Side-chain edits in a nanobody against a Zymomonas monooxygenase

A phenylalanine, next to two valines and an aspartate on a strand, marks the site examined here on antibiotic biosynthesis monooxygenase from Zymomonas. The binder is a nanobody. All structures and binding effects are computed rather than measured, and they could be mistaken.

Target sequence: MTNAIDIVASVQAKEGHEAEVEKIMKAAVPPSRAEAGNVKYDVHKDLQHKGHFVFIERWANNAAIGEHGATPHFQKLVHDLEPISDGLDVVFLECLTEKSLA

Starting nanobody: EVQLVESGGGVVQPGRSLRLSCAASGFDIYYYAMHWVRQAPGKGLEWIGNIISLGLIYYNPSLKSLVTISRDDSTNTLYLQMNSLRAEDTAIYYCARSARRSGLNGIDYWGKGTLVTVSS

The two are predicted to dock like this:
């Protein structure tokens, strides 16, 4: 069993705000990747739904996720998204097929 | 089994403060969106706000200045602090869970509620 935690975090932009949401989410990537507990942090565009964007993330443990939530760059991300999107929708995942065990 | 048990309700005088608690069992509140919802006599459900594990707290804009949501992950307990209570805050207060950040439609478990009566 691994202690690492995967996160899928989704954002639906309000109509007309798609480019701005994309810009804001991309700006969160470098500082999030710089956090000691971050293993993976990528933003994706949903190829099937206009204005739907997804972070795919991996964190070392729950403490790392808590530290991420407290950072100024995460708080800025949330603040900037609030008026132009439906906010973050977060799913916490345990990888069942971890390579070191598979 | 999932259980949510609210406590701390009762009769309070106008202008006073009250803290409600919600003891959760059968799951770890760290991974879920936890909500407070109230229902005043003869009214529909009113969403108060929620908290998720990333430290994000969202409030109903009309109630934002009146309430504070917090949680203690070590005791698996959700809190609602209410200040400067008024007669219109009289309601049954519910704790609720959802797996996703959503309004009332995403809630999969409800507590039984705790009655708060604001009266002279």
């Amino acid at each position: 069993m691994t202690n690492a935690i995967d996160i899928v975090a989704s954002v639906q932009a309000k109509e007309g705000h798609e480019a701005e949401v994309e810009k804001i989410m991309k700006a969160a990537v470098p500082p999030s990747r710089a956090e000691a507990g971050n293993v993976k942090y990528d933003v994706h565009k949903d190829l099937q739904h206009k204005g739907h964007f997804v972070f795919i993330e991996r964190w070392a443990n729950n403490a790392a996720i808590g530290e991420h939530g407290a950072t100024p760059h995460f708080q800025k991300l949330v603040h900037d998204l609030e008026p132009i999107s439906d906010g973050l929708d977060v799913v916490f995942l345990e990888c069942l097929t971890e390579k070191s065990l598979a | 089994e999932v259980q949510l048990v609210e406590s701390g309700g009762g009769v309070v005088q106008p202008g006073r403060s009250l803290r409600l608690s919600c003891a959760a069992s059968g799951f770890d509140i760290y991974y879920y969106a936890m909500h407070w919802v109230r229902q005043a006599p003869g009214k529909g459900l009113e969403w108060i706000g929620n908290i998720i594990s990333l430290g994000l707290i969202y409030y109903n804009p009309s109630l934002k200045s009146l309430v504070t949501i917090s949680r203690d992950d070590s005791t698996n307990t959700l809190y609602l602090q209410m200040n400067s209570l008024r007669a219109e805050d009289t309601a049954i207060y519910y704790c609720a869970r959802s797996a996703r950040r959503s309004g009332l439609n995403g809630i999969d478990y409800w507590g039984k509620g705790t009655l708060v009566t604001v009266s002279s």

Numbering runs sequentially along each chain, without an antibody scheme. The target's strand runs from Asp89 to that phenylalanine, Phe92, after a loop of Asp86, Gly87 and Leu88. The site also includes Ile5 on another strand and helical residues between Asn62 and Val78. The nanobody's binding loops are called CDR1, CDR2 and CDR3.

1. What is the net effect on binding of changing the starting nanobody's Leu56 to Ile and Tyr58 to Trp? Result: No net effect is predicted. The nanobody cannot be placed reliably on the target with or without these CDR2 edits, so there are no contacts to interpret. The start remains the best design so far.

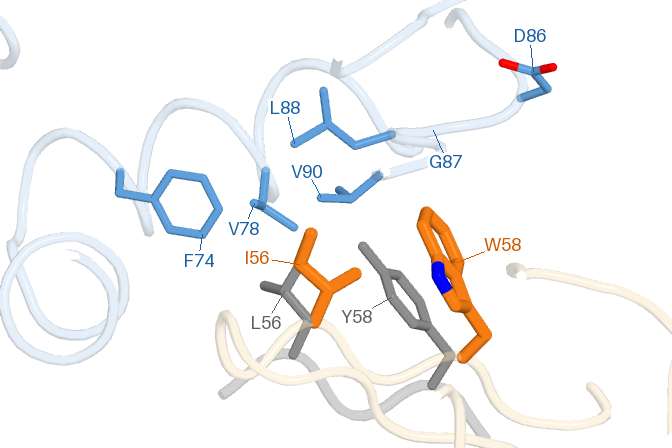
Leu56 to Ile and Tyr58 to Trp, with old side chains gray, new ones orange, and target residues including Phe74, Val78 and Leu88 blue. Each close-up shows one of several predicted models, with close polar atoms joined by dashes; the text follows the consensus of the predictions, so the two can differ.

2. How would Ile52 to Met change the interaction with the target? Result: It is predicted to strengthen it. A credible pose now appears, with this CDR2 methionine just brushing the target's Leu88, Asp89 and Val90. A flexible, unbranched chain may fit more easily here, though such light contact explains little. The edit is kept.

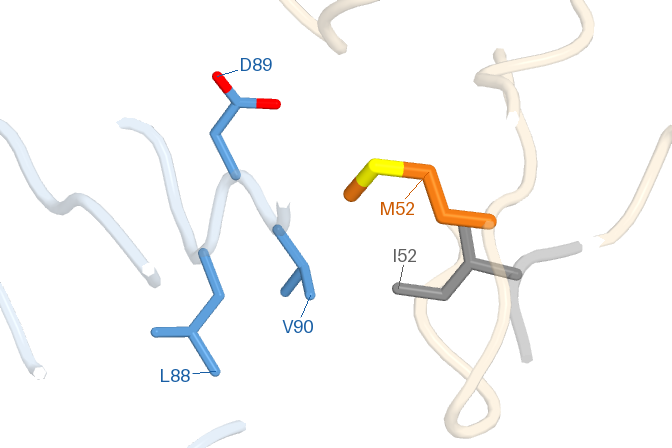
Ile52 to Met, with the target's Leu88, Asp89 and Val90.

3. Gain, loss or no change from Ala33 to Tyr? Result: A large predicted gain. In CDR1, alanine makes no lasting contact, whereas tyrosine hydrogen-bonds to the target backbone at Leu88 and Val90. Its reach probably lets it anchor the nanobody where loop meets strand. The binder's Tyr31, Met52 and Arg101 gain packing against the target's Asn62, Phe92 and Asp86 respectively, while its Ser53 and Arg100 lose packing against Phe92 and Asp89. Tyr33 is carried forward.

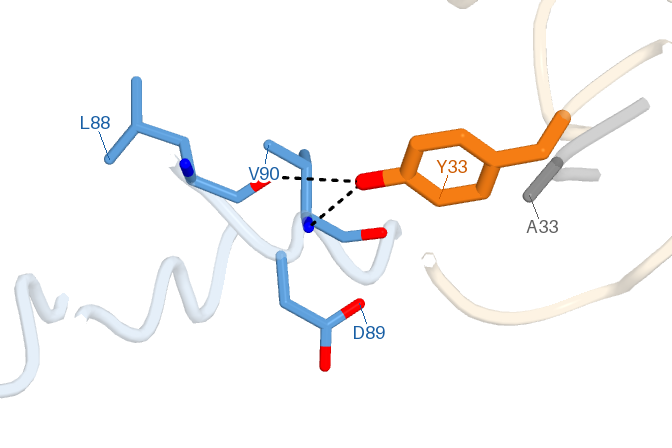
Ala33 to Tyr, with the target's Leu88, Asp89 and Val90.

4. Do Tyr31 to Phe and Leu56 to Ser make this a better binder? Result: No, a far worse one in the prediction. Phe31 still lies against the target's Asn62 and Phe92 and adds Ile5, but loses the hydrogen bond to Asn62. Ser56 only grazes the target's Val78, where leucine covers Phe74, Val78 and Leu88. Either loss could be responsible, and neither edit is kept.

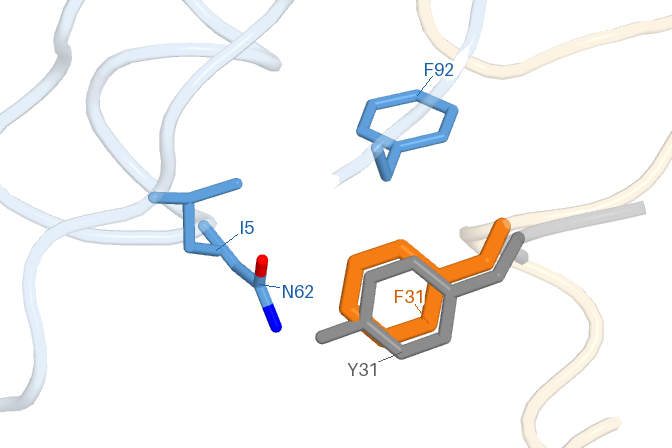
Tyr31 to Phe, with the target's Ile5, Asn62 and Phe92.

5. What's the likely effect of Tyr30 to His with Leu56 to Ile? Result: Likely a large loss in predicted binding. In CDR1, tyrosine hydrogen-bonds to the backbone of the target's Asn62 and leans on Phe92; histidine still bonds to Asn62 but gives up Phe92. Ile56 holds the target's Phe74 and Leu88 but misses Val78. Thinner nonpolar contact at either position may be the cost, despite added packing by the binder's Met52 and Arg101. Both edits are dropped.

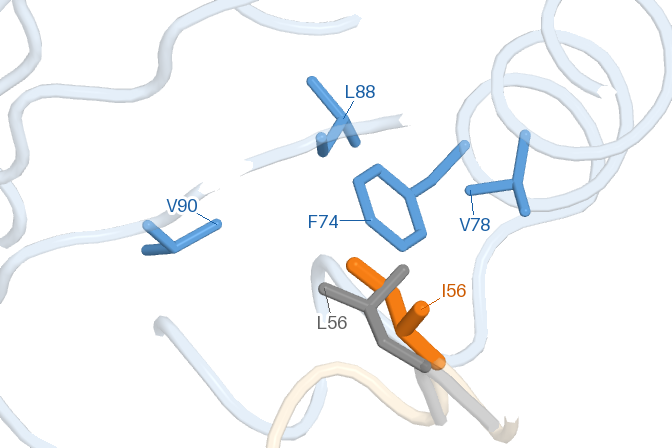
Leu56 to Ile, with the target's Phe74, Val78, Leu88 and Val90.

6. What is the net effect when the best design so far takes Tyr31 to Asn? Result: A large net loss in computed binding. Tyrosine hydrogen-bonds to the target's Asn62 and rests against it and Phe92. With asparagine, no dependable pose remains, perhaps because a short polar chain cannot replace the ring's reach and surface. Tyr31 stays.

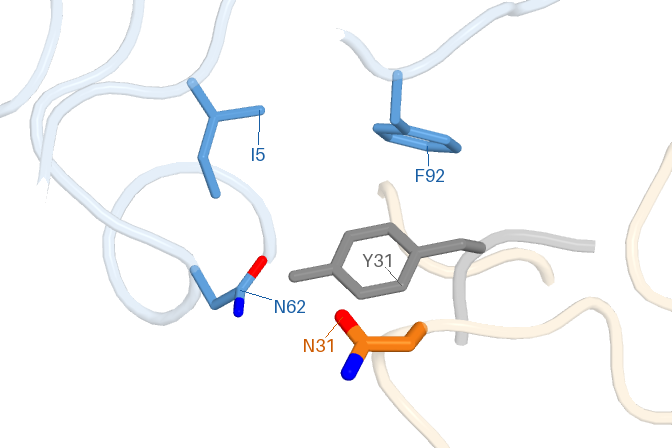
Tyr31 to Asn, with the target's Ile5, Asn62 and Phe92.

7. How would Tyr31 to His and Arg101 to Tyr change the interaction? Result: They are predicted to weaken it greatly. Besides replacing Tyr31, this variant removes a CDR3 arginine that lies along the target's Asp86 and Asp89 and hydrogen-bonds to the Asp86 backbone. The new pose is too uncertain to read, and the blame cannot be divided. Neither edit is kept.

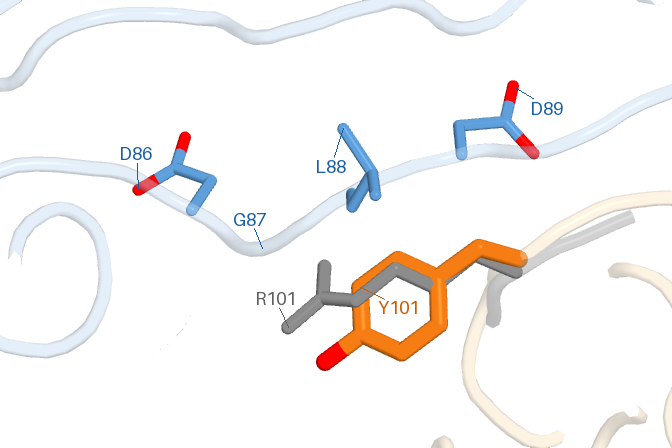
Arg101 to Tyr, with the target's Asp86, Gly87, Leu88 and Asp89.

8. Gain, loss or no change from Tyr31 to Trp with Arg100 to Gly? Result: A large predicted loss. Tryptophan covers the target's Ile5, Asn62 and Phe92 without the hydrogen bond to Asn62, and the binder's Tyr30 slips off Phe92. In CDR3, glycine forfeits arginine's salt bridge to the target's Asp89 and its contact with Val91. Both edits could matter, and both are set aside.

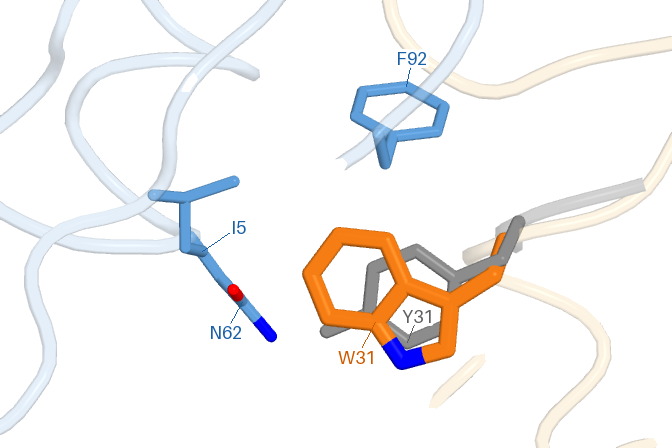
Tyr31 to Trp, with the target's Ile5, Asn62 and Phe92.

9. Does Leu54 to Ile make this a better binder? Result: No, it is predicted to be about the same. Both CDR2 side chains nestle against the target's Ile65, Phe74 and Val90. Isoleucine adds Phe92, while the binder's Arg101 gains packing against Gly87 and its Tyr31 loses packing against Asn62. This nonpolar patch seems to accept either shape. Leu54 stays.

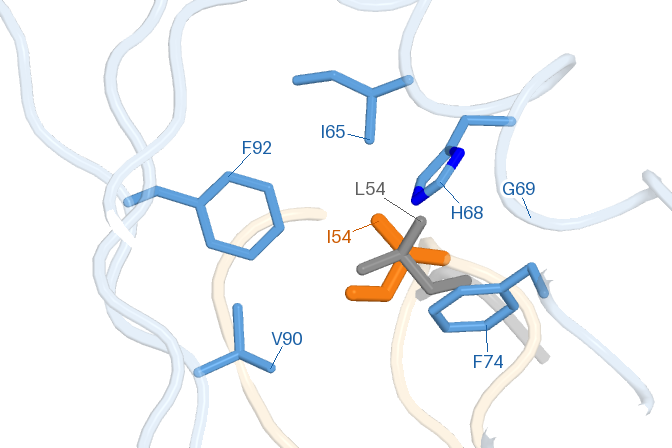
Leu54 to Ile, with target residues including Ile65, Phe74, Val90 and Phe92.

10. What's the likely effect of Arg100 to Gly alone? Result: Likely a loss in modelled binding. The salt bridge to the target's Asp89 and the contact with Val91 disappear, leaving only a faint touch on Asp89. The drop is smaller than in variant 8, suggesting that Trp31 does harm of its own there. Arg100 is retained.

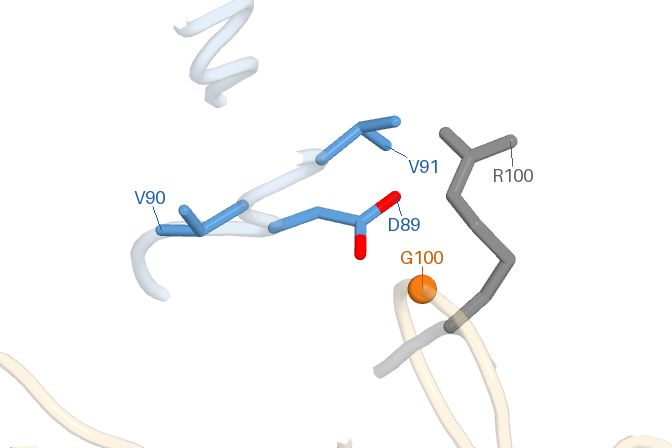
Arg100 to Gly, with the target's Asp89, Val90 and Val91.

11. What is the net effect of Tyr30 to Phe together with Met52 to Leu? Result: A net gain in predicted binding. Position 30 gives up its hydrogen bond to the target's Asn62 backbone and its contact with Phe92, settling against Asn62 and Ile65. Leu52 keeps methionine's contact with the target's Phe92 and adds Val90. A closer nonpolar fit is plausible, though neither edit can be credited separately. Both join the best design so far.

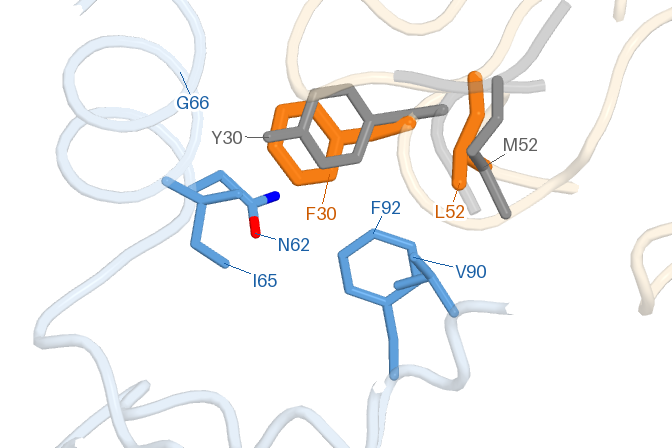
Tyr30 to Phe and Met52 to Leu, with target residues including Asn62, Ile65, Val90 and Phe92.

12. How would Ser53 to Ile and Arg100 to Lys change the interaction? Result: They are expected to weaken it sharply. In CDR2, isoleucine presses on the target's Gly66 and Phe92, where serine only skims Phe92. Lysine, however, holds neither the target's Asp89 nor Val91, and the neighbouring Arg101 loses its salt bridge to Asp86, hydrogen bond to Gly87 and packing against Asp89. Positive charge alone may not suffice at position 100, although Ile53 could share the blame. Both edits are dropped.

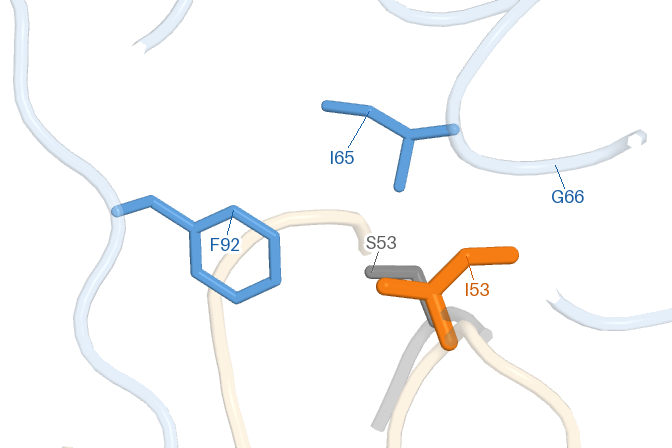
Ser53 to Ile, with the target's Ile65, Gly66 and Phe92.

13. Gain, loss or no change from Tyr31 to Gln with Leu52 to Trp? Result: A large computed loss. Both original residues touch the target's Phe92, and without them no trustworthy pose emerges. Losing the ring at 31 or crowding the strand at 52 might explain it, but there are no new contacts to check. Neither edit is kept.

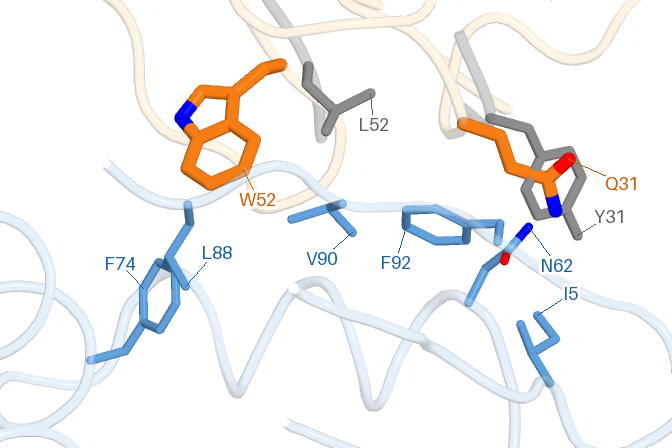
Tyr31 to Gln and Leu52 to Trp, with target residues including Asn62, Val90 and Phe92.

14. Does Tyr31 to Arg make this a better binder? Result: No, a worse one by prediction. Arginine preserves a hydrogen bond to the target's Asn62 and contact with Phe92, but no longer fits snugly against Ile5 or Asn62. The bond alone apparently cannot replace a broad ring. Tyr31 stays.

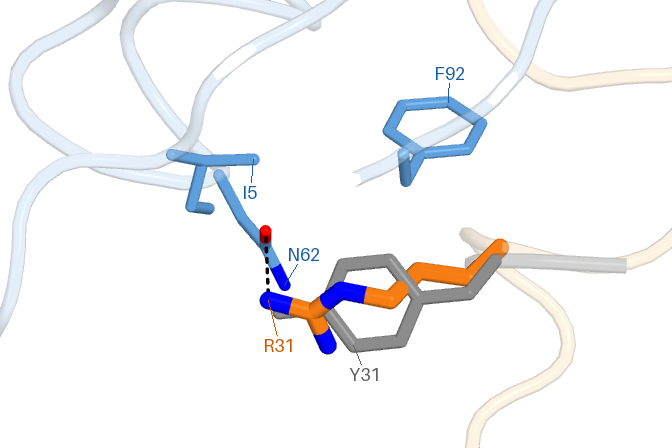
Tyr31 to Arg, with the target's Ile5, Asn62 and Phe92.

15. What's the likely effect of Phe30 to Gln with Tyr31 to Leu? Result: Likely a large loss in predicted binding. Gln30 touches the target's Asn62 but loses Ile65, while Leu31 keeps only Phe92, losing Ile5 and Asn62 along with the hydrogen bond. Removing both rings probably leaves too little of CDR1 against the target. The pair is set aside.

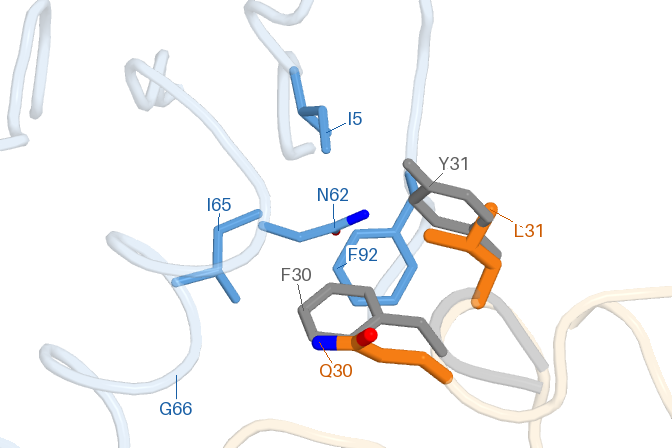
Phe30 to Gln and Tyr31 to Leu, with target residues including Ile5, Asn62, Ile65 and Phe92.

16. What is the net effect of Phe30 to His? Result: A large net loss in modelled binding. Histidine gains a hydrogen bond to the target's Asn62 but leaves Ile65, and the binder's Arg101 loses its bond to the target's Gly87 backbone. Nonpolar packing seems worth more at position 30 than a polar contact, consistent with variant 5. Phe30 stays.

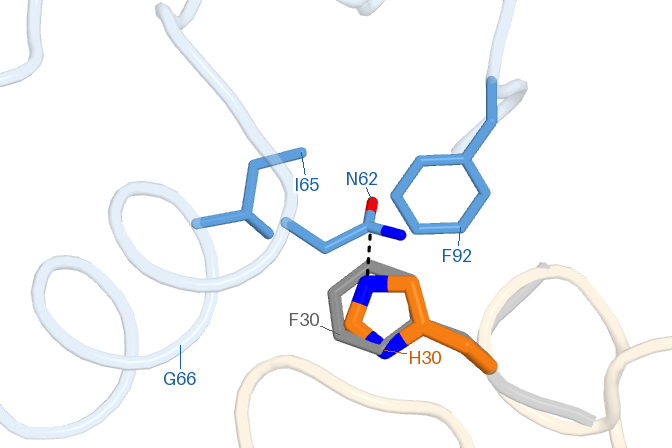
Phe30 to His, with the target's Asn62, Ile65, Gly66 and Phe92.

17. How would Ser53 to Leu and Leu54 to Ile change the interaction? Result: By prediction, they likely wouldn't change it. Leu53 takes over the target's Ile65, Gly69 and Phe74 from position 54, which loses Val90 too and merely grazes Gly69. The binder's Tyr33 and Gly55 gain hydrogen bonds to the target backbone and its Tyr58 meets the target's Glu82, while Arg101 loses its bond to Gly87. One leucine seems to stand in for another. Neither edit is kept.

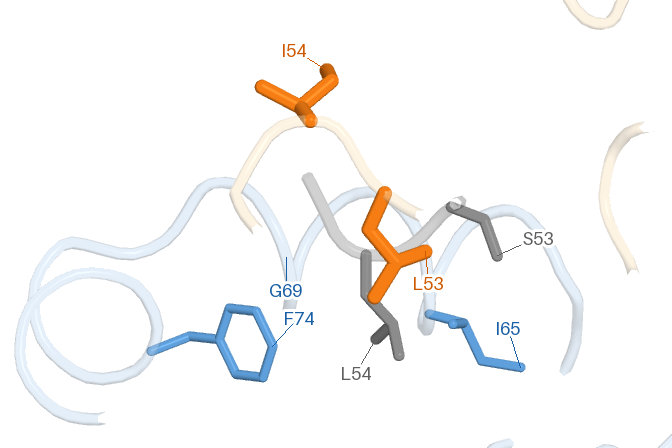
Ser53 to Leu and Leu54 to Ile, with the old binder laid onto the new pose beside the target's Ile65, Gly69 and Phe74.

The best design overall is variant 11, which differs from the start by Tyr30 to Phe, Ala33 to Tyr and Ile52 to Leu. It is predicted to bind far better than the start, with moderate confidence in its modelled interface.

Final nanobody: EVQLVESGGGVVQPGRSLRLSCAASGFDIFYYYMHWVRQAPGKGLEWIGNILSLGLIYYNPSLKSLVTISRDDSTNTLYLQMNSLRAEDTAIYYCARSARRSGLNGIDYWGKGTLVTVSS

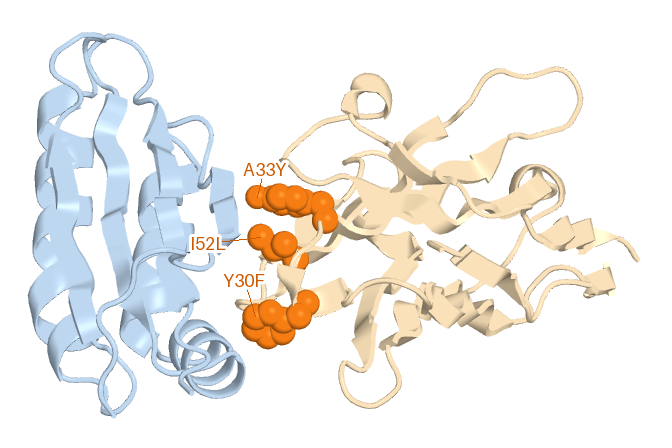
The whole final complex, with the target pale blue, the binder pale orange and side chains that differ from the start as orange spheres.

What does this target want from a binder? In CDR1, the predictions favor aromatic residues: Tyr33 to hydrogen-bond to the target's Val90 backbone, Tyr31 to bond to Asn62 while covering Ile5 and Phe92, and Phe30 to lie against Asn62 and Ile65. In CDR2, they favor medium-sized nonpolar side chains: Leu52 against the target's Val90 and Phe92, leucine or isoleucine at 54 against Ile65 and Phe74, and Leu56 against Phe74 and Val78. In CDR3, they favor Arg100 paired with the target's Asp89, and Arg101 paired with Asp86 and bonded to the loop backbone. The evidence for Leu52, Leu56 and Arg101 comes only from contacts and paired edits.

The predictions disfavor histidine at 30, replacing Tyr31, and giving up the Arg100 salt bridge. An added hydrogen bond or a bulkier side chain offers no assurance of better predicted binding when existing contacts are lost in exchange.